The target is a YecA family protein from a Chromatiales bacterium.

Target sequence: MSSVSQPDFTTVEAVLRGSGALGEPAEIHGEYCGLACVMGTDAGPAWVASIFAETDNVGGDAREVLQSLATATWNALDQGDMGLELLLPGDDEPLEVRAESLGFWCQSFMHGLGAGPKSGVESPLLAEGITREIIADFSEITRAAFTADETSAEGEAAYVEIVEFVRVSVQLAFEELYRVRKSPNEKQRH

Starting minibinder sequence: MEELYERLERIVRQFRELFRELREELKKDPDDEEFIDEYYEKYEELLREFEDFRKDFFEELRKLRR

Predicted starting complex, target first:
């Protein structure tokens, strides 16, 4: 398995803008993570298809960058070393901008979780356990969408801690939903 | 906040160690169902610690918005 570097925020932003695709880097990255939790390795193709659904003749460079993002993100989740890196604006951006993007990230993650397999069994799993708590937590983060317009040390520290909390929570959802991705229904289709 | 961050770091280290153990065992024996069951018991214990942490974490975040 080759090592693939995660494209940075501005690289992803440029390819999305240049191809006319919908979505910002934080949104598409959050959605990928949600899809990965419930679809496993099928997430990447579905994700790319959704990003370019209304875009014709997408260039190979754009697809390659997004495929690299998906691969790097999958490796970070699947290796189990708690290495997920959220795709958010850099620290040189105002706190308000970074916090808004974090809200978009969380909202899109919840959206990706909802796209999971259509089995009725999987619906109860999303309604229970740590994943249910994570959905409630991310909803609160999204609604809170840092309205603090101050760049205080307290606001900066809170942002860093919330990003870390989100990173950990996504890994836990990924681990909890492992059995959903290895459903016996796949063996039954055999 | 600083005390909460230290709690989160401790919990993360325990999860990382547990996840590493799972992956090492599955390389040896991918169908070790007894190990997988024991793994999930330990995972649920750590989850309870994380759930206690998250309650305190969000309570503190709400205080910052006073």
């Amino acid at each position: 398995m080759s090592s693939v570097s995660q494209p940075d925020f501005t690289t992803v932003e440029a390819v999305l803008r240049g191809s006319g695709a919908l979505g910002e880097p934080a949104e598409i990255h959050g959605e990928y993570c949600g899809l990965a939790c419930v679809m496993g390795t099928d997430a990447g193709p579905a994700w790319v298809a959704s990003i370019f659904a209304e875009t014709d003749n997408v260039g190979g460079d754009a697809r390659e960058v997004l495929q690299s993002l998906a691969t790097a993100t999958w490796n970070a989740l699947d290796q189990g070393d708690m290495g997920l890196e959220l795709l958010l604006p850099g620290d040189d951006e105002p706190l308000e901008v970074r916090a808004e993007s974090l809200g978009f990230w969380c909202q899109s993650f919840m959206h990706g979780l909802g796209a999971g397999p259509k089995s009725g069994v999987e619906s109860p799993l999303l309604a229970e356990g740590i994943t249910r708590e994570i959905i409630a937590d991310f909803s609160e983060i999204t609604r809170a969408a840092f309205t603090a317009d101050e760049t205080s040390a307290e606001g900066e520290a809170a942002y860093v801690e919330i990003v870390e909390f989100v990173r950990v929570s996504v890994q836990l959802a990924f681990e909890e939903l492992y059995r959903v991705r290895k459903s016996p229904n796949e063996k039954q289709r055999h | 906040m600083e005390e909460l961050y230290e709690r989160l770091e401790r919990i993360v280290r325990q999860f990382r160690e547990l996840f590493r153990e799972l992956r090492e065992e599955l390389k040896k024996d991918p169908d070790d169902e007894e190990f997988i069951d024991e793994y999930y018991e330990k995972y649920e214990e750590l989850l309870r610690e994380f759930e206690d942490f998250r309650k305190d974490f969000f309570e503190e975040l709400r205080k910052l918005r006073r």

Every structure and outcome we discuss is computed, and none has been confirmed by experiment.

## Round 1: Y43V

We begin with Y43V, in the binder's second helix, where the tyrosine hydrogen-bonds to the backbone of target L172. This mutation within the binding region is predicted to disfavor binding. Valine makes no lasting contact, probably because it is too short to reach the target. The starting design remains our template, the best design so far, on which each round builds.

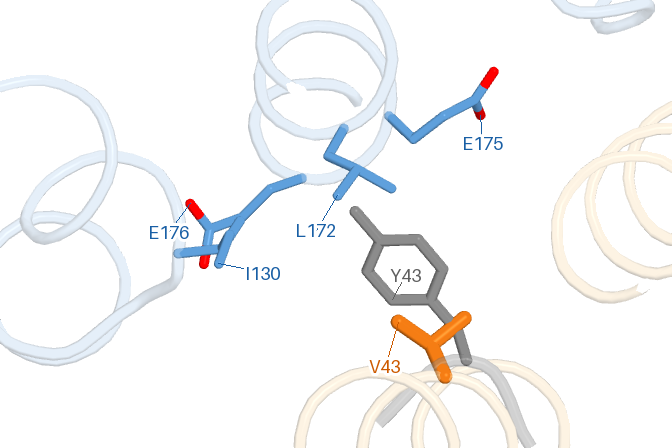
Y43V beside target I130, L172, E175 and E176, with the old side chain in gray, the new one in orange and target residues in blue. Throughout, dashed lines are the polar contacts of just the one model drawn; the discussion ignores those that don't recur across predictions.

## Round 2: L26E

Now take L26E, in the first helix, where the leucine has no stable partner on the target. Applied to the template, it strongly favors predicted binding, and we carry it forward.

The glutamate forms a salt bridge with target R179. Elsewhere, binder Y5 and F15 gain packing on target E164 and M82, while binder Y40 leaves R179 and Y43 loses its hydrogen bond. The gain could reflect the new contact, the removal of leucine, or this wider resettling.

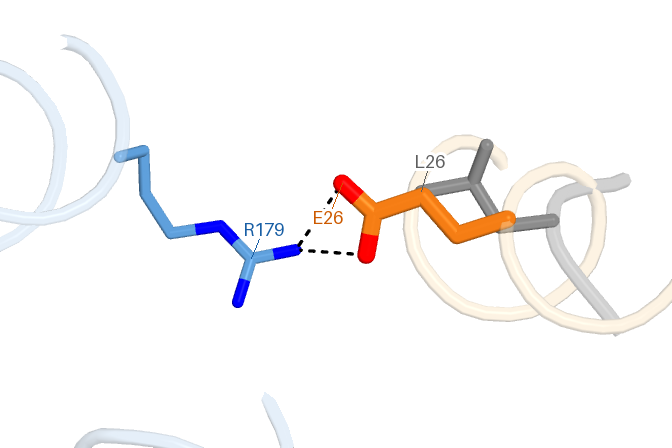
L26E beside target R179.

## Round 3: F19Y+R62P

Here we try F19Y+R62P. Binder F19, in the first helix, nestles among target G80, M82, Q171, L172 and E175, while R62, in the second, forms a salt bridge with target E140. With this pair on the binder, predicted binding is sharply down against the template.

Tyrosine keeps only G80, proline loses the bridge, and binder R23 lets go of target D78, G80 and E175. The added hydroxyl may fit poorly, and proline tends to disrupt helices, so either could be responsible.

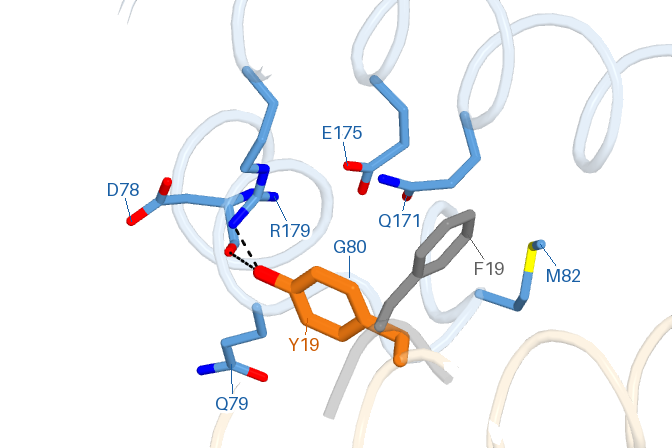
F19Y among target D78, Q79, G80, M82, Q171, E175 and R179.

## Round 4: F19M+R54W

F19M+R54W changes that same phenylalanine along with a second-helix arginine, which lies against target F165 and forms salt bridges with E133 and D137. Within the binding region, these mutations are predicted to disfavor binding heavily.

The binder cannot be placed reliably, so we have no new contacts to read. Plausibly, tryptophan suits the acidic patch poorly and methionine cannot replace a flat ring, but we cannot separate the two.

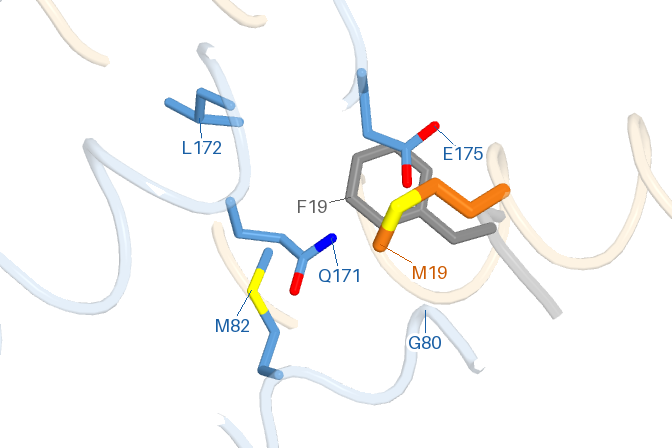
F19M with target G80, M82, Q171, L172 and E175.

## Round 5: R20A+F57Y

In R20A+F57Y, the first-helix arginine only grazes target G80 and D81, whereas the second-helix phenylalanine rests on target E161, I162 and F165. Applied to the template, the pair strongly disfavors modelled binding.

Alanine makes no lasting contact, and tyrosine retains only E161. A likely explanation is that the hydroxyl draws the ring away from its hydrophobic partners, though R20A may contribute.

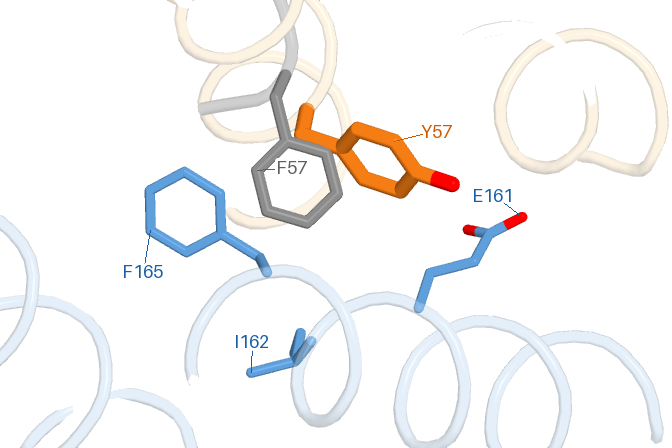
F57Y beside target E161, I162 and F165.

## Round 6: Y5K+Y43W

Next, Y5K+Y43W replaces two tyrosines. Binder Y5, early in the first helix, leans on target E161 and E164, and Y43 now just brushes target L172, E175 and E176. With both mutations on the binder, predicted binding is up, and this becomes the template.

Lysine keeps the contact with E161, while tryptophan settles against L172 and E175. The larger ring may close a gap, and a positive charge may suit the acidic surface around E161. We cannot credit either alone.

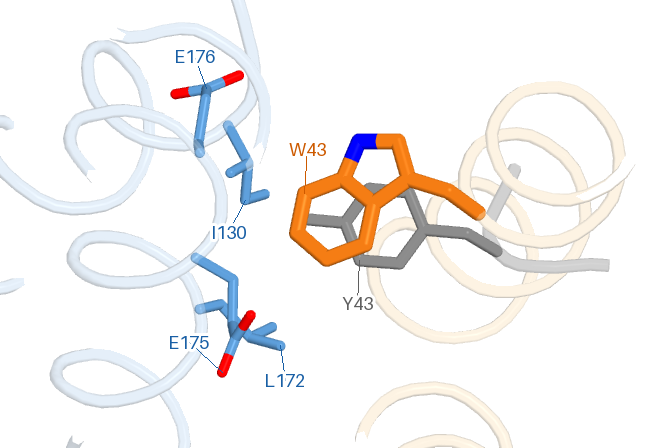
Y43W with target I130, L172, E175 and E176.

## Round 7: F19D

With F19D, we change only the ring that sits among target G80, M82, Q171, L172 and E175. This mutation in the binding region is predicted to disfavor binding severely.

Aspartate touches only G80, and binder R23 again loses its salt bridge to target E175. A short, charged side chain probably cannot cover M82 and L172, and it may also repel E175.

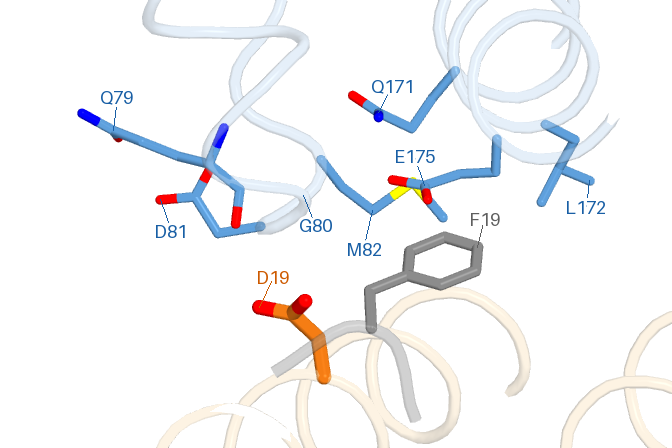
F19D among target Q79, G80, D81, M82, Q171, L172 and E175.

## Round 8: F19Y+L22M

F19Y+L22M alters the ring in that same pocket and a leucine one turn along, which lightly touches target E175 and V180. Applied to the template, the combination disfavors computed binding.

Tyrosine reaches G80 and E175 but misses M82, Q171 and L172, and methionine finds no stable partner. Binder R23 loses its salt bridge once more. Every design replacing F19 has fallen behind, which suggests that this pocket is closely matched to phenylalanine.

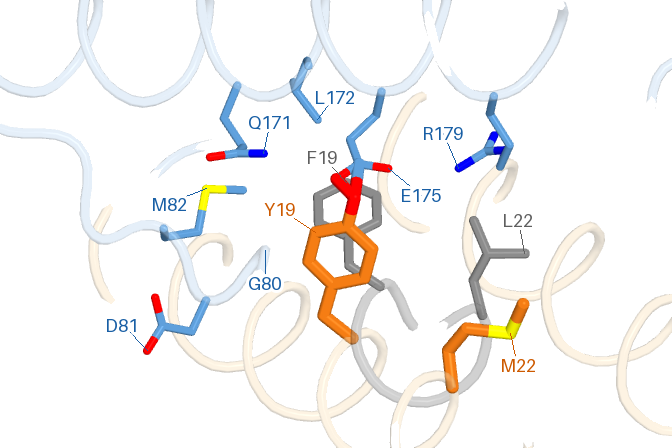
F19Y+L22M with target G80, D81, M82, Q171, L172, E175 and R179.

## Round 9: K5M+Y40M

Consider K5M+Y40M. Binder K5 rests on target E161, and Y40, in the second helix, skims target V180 and R181. With these methionines on the binder, predicted binding is flat, so the template stays.

M5 adds contact with target E164 and M40 settles on V180, but binder L8 and F15 lose their packing on target E164 and M82. The gains and losses may simply cancel.

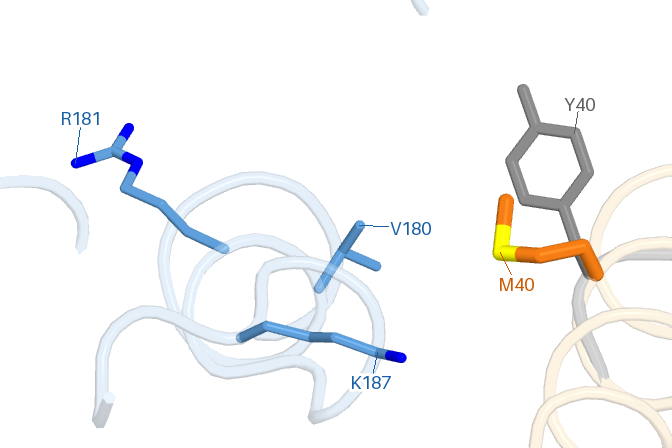
Y40M beside target V180, R181 and K187.

## Round 10: R16K

R16K changes a first-helix arginine that lies against the target's D81 and M82 loop and hydrogen-bonds to the D81 backbone. This mutation within the binding region has a neutral predicted influence on binding.

Lysine keeps the packing and gives up the hydrogen bond, so that bond seems to add little. We keep arginine.

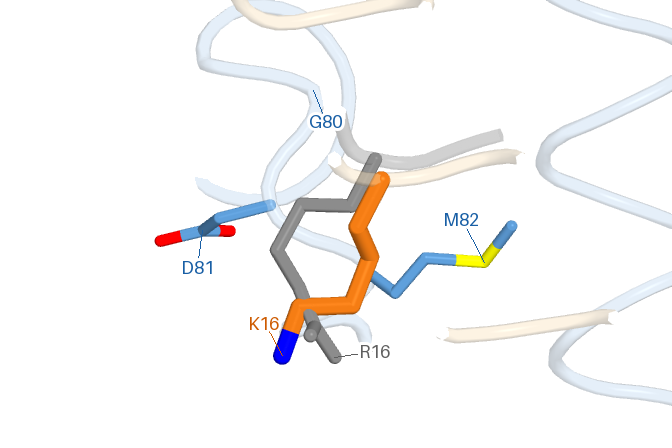
R16K beside target G80, D81 and M82.

## Round 11: V12D+K63R

Now we try V12D+K63R. Binder V12, in the first helix, sits on target M82 and V168, while K63, late in the second, has no lasting contact. Applied to the template, the pair favors predicted binding, and both mutations go forward.

Aspartate preserves valine's contacts and adds a salt bridge to target R167, despite the like charge of target E164 nearby. Binder L8 also gains contact with target F165. Since R63 still has no partner, position 12 is the likelier source of the gain, although we have not isolated it.

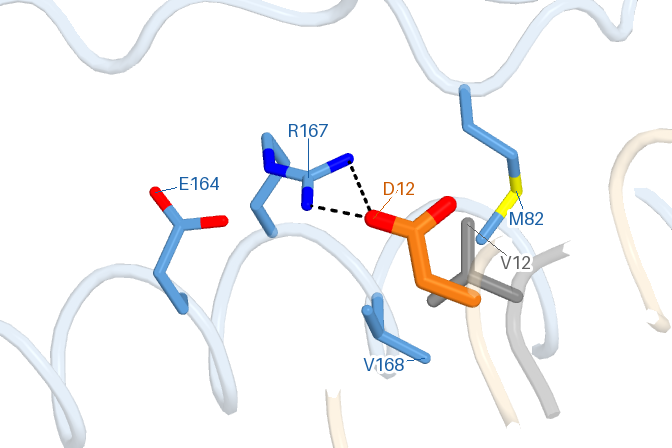
V12D with target M82, E164, R167 and V168.

## Round 12: R65G

R65G removes a side chain at the end of the second helix that only brushes target A144 and T147. With glycine on the binder, modelled binding is level with the template, which we retain.

Glycine grazes target E150, and binder E51 slips off target I130. This end of the helix probably contributes little to the interface.

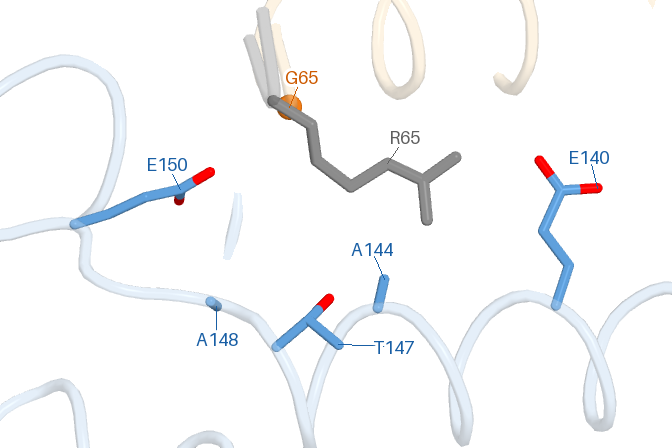
R65G with target E140, A144, T147, A148 and E150.

## Round 13: E26Q

E26Q takes the charge off the binder glutamate that pairs with target R179. Within the binding region, this mutation is predicted to be neutral, and E26 stays.

Glutamine hydrogen-bonds to R179 instead, while binder E51 loses touch with target I130. Apparently a full negative charge is unnecessary at position 26.

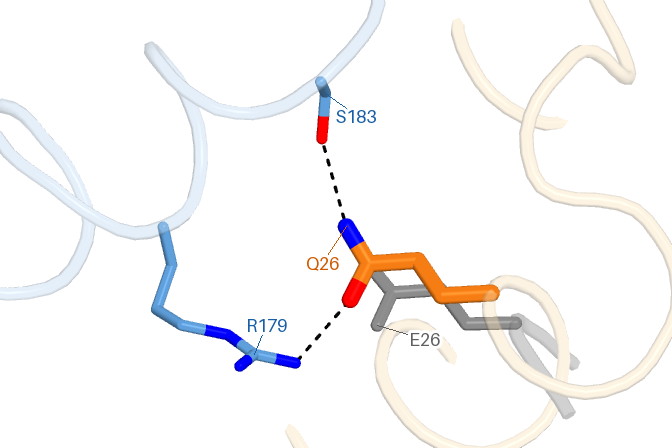
E26Q beside target R179 and S183.

## Round 14: K5A+R16F

K5A+R16F removes two positive charges from the first helix: the lysine on target E161, and the arginine that lies on target D81 and M82 and bonds to the backbone there. Applied to the template, the pair is computed to be binding-neutral, and we leave it behind.

Alanine still touches E161, and phenylalanine covers D81 and M82 without the hydrogen bond. Both positions seem to accept quite different side chains, unless opposing effects are cancelling.

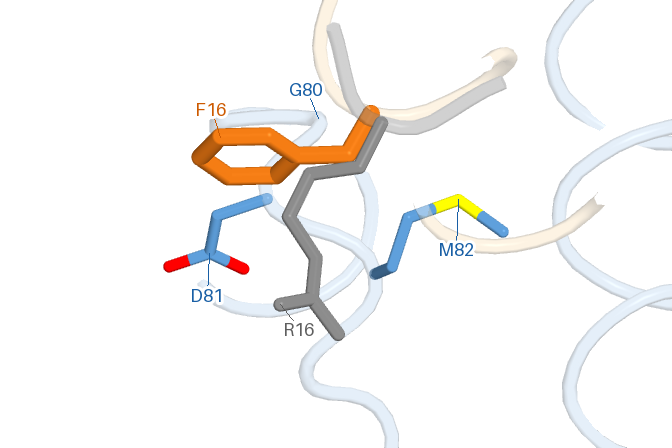
R16F beside target G80, D81 and M82.

## Round 15: D12E+R65A

D12E+R65A lengthens the binder acid that touches target M82 and V168 and pairs with R167, and trims the arginine skimming target A144 and T147. With these on the binder, predicted binding is about unchanged, so the template stands.

Glutamate reproduces aspartate's contacts, alanine has no stable partner, and binder F15 loses its packing on M82. Either acid appears able to serve at position 12.

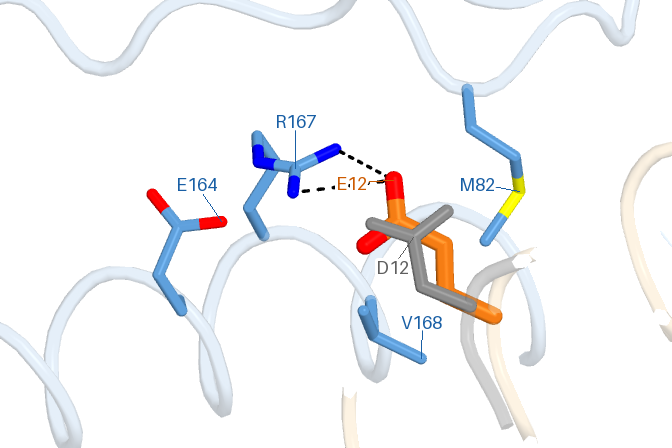
D12E with target M82, E164, R167 and V168.

## Round 16: E26F

E26F puts an aromatic ring in place of the glutamate bridging to target R179. This mutation in the binding region is expected to have a neutral influence on binding, and we do not adopt it.

The bridge disappears, and phenylalanine lies against R189 and H190 at the target's tail, with binder Y40 also reaching H190. That packing may compensate. Still, the contacts do not fully explain why such different residues do equally well where leucine did poorly.

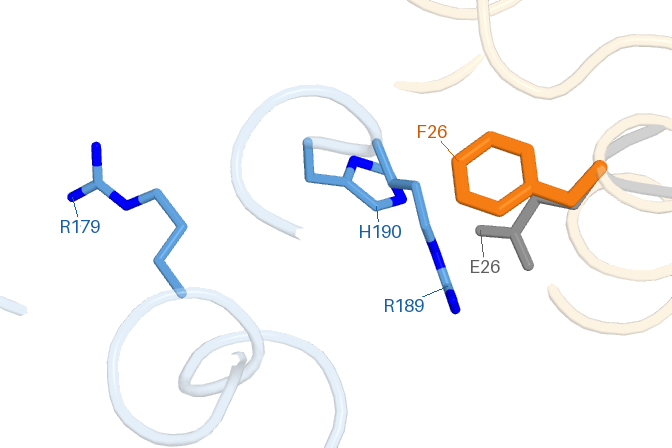
E26F with target R179, R189 and H190.

## Round 17: E51D+R63S

E51D+R63S shortens two second-helix side chains. Binder E51 rests on target I130, and R63 has no lasting contact. Applied to the template, the pair is predicted to be binding-neutral, so we keep neither.

Aspartate only grazes I130, and serine finds no partner. Neither position seems to bear much of the load.

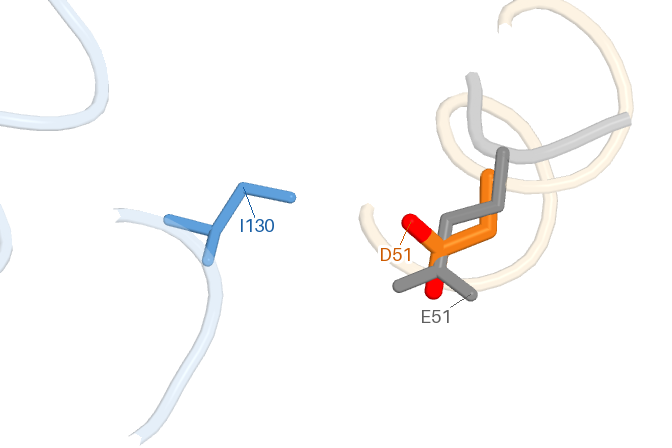
E51D beside target I130.

## What the predictions favor

Our best design overall is the template from round 11, carrying Y5K+V12D+L26E+Y43W+K63R. Its predicted binding is far better than that of the starting design, and its interface is modelled with confidence.

Final sequence: MEELKERLERIDRQFRELFRELREEEKKDPDDEEFIDEYYEKWEELLREFEDFRKDFFEELRRLRR

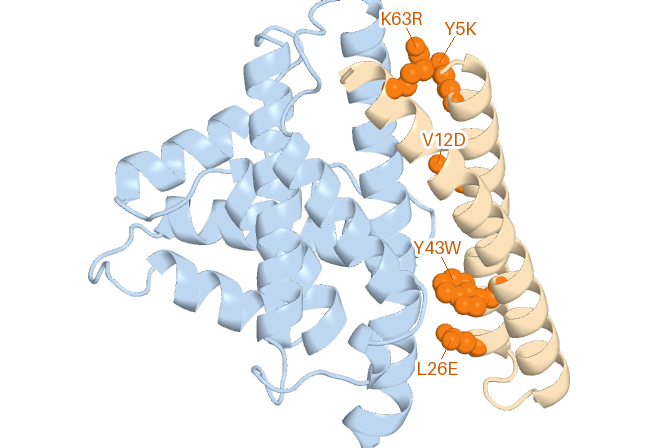
The whole final complex, with the target in pale blue, the binder in pale orange and side chains that differ from the start as orange spheres.

So what does this target want? The predictions favor a hydrophobic center, with binder F19 against target M82 and L172 and, on less direct evidence, F57 against I162 and F165. They also favor a large aromatic residue at binder position 43. Binder L8, F15, L47, F50, F53, F58 and L61 complete that surface, though we have not varied them.

Around it, the favored design matches charges. An acid at binder position 12 meets target R167, while binder R23 pairs with target E175, R54 with E133 and D137, and R62 with E140. At binder position 26, glutamate, glutamine and phenylalanine all reach the target and fare alike. Binder positions 5, 16, 40, 51, 63 and 65 appear tolerant of the changes we have seen.

The predictions argue most directly against putting an acid at binder position 19 or shrinking position 43 to valine. From paired mutations, they also caution against tyrosine or methionine at 19, tyrosine at 57, tryptophan at 54 and proline at 62. They favor keeping the central phenylalanines intact and adding complementary contacts around them.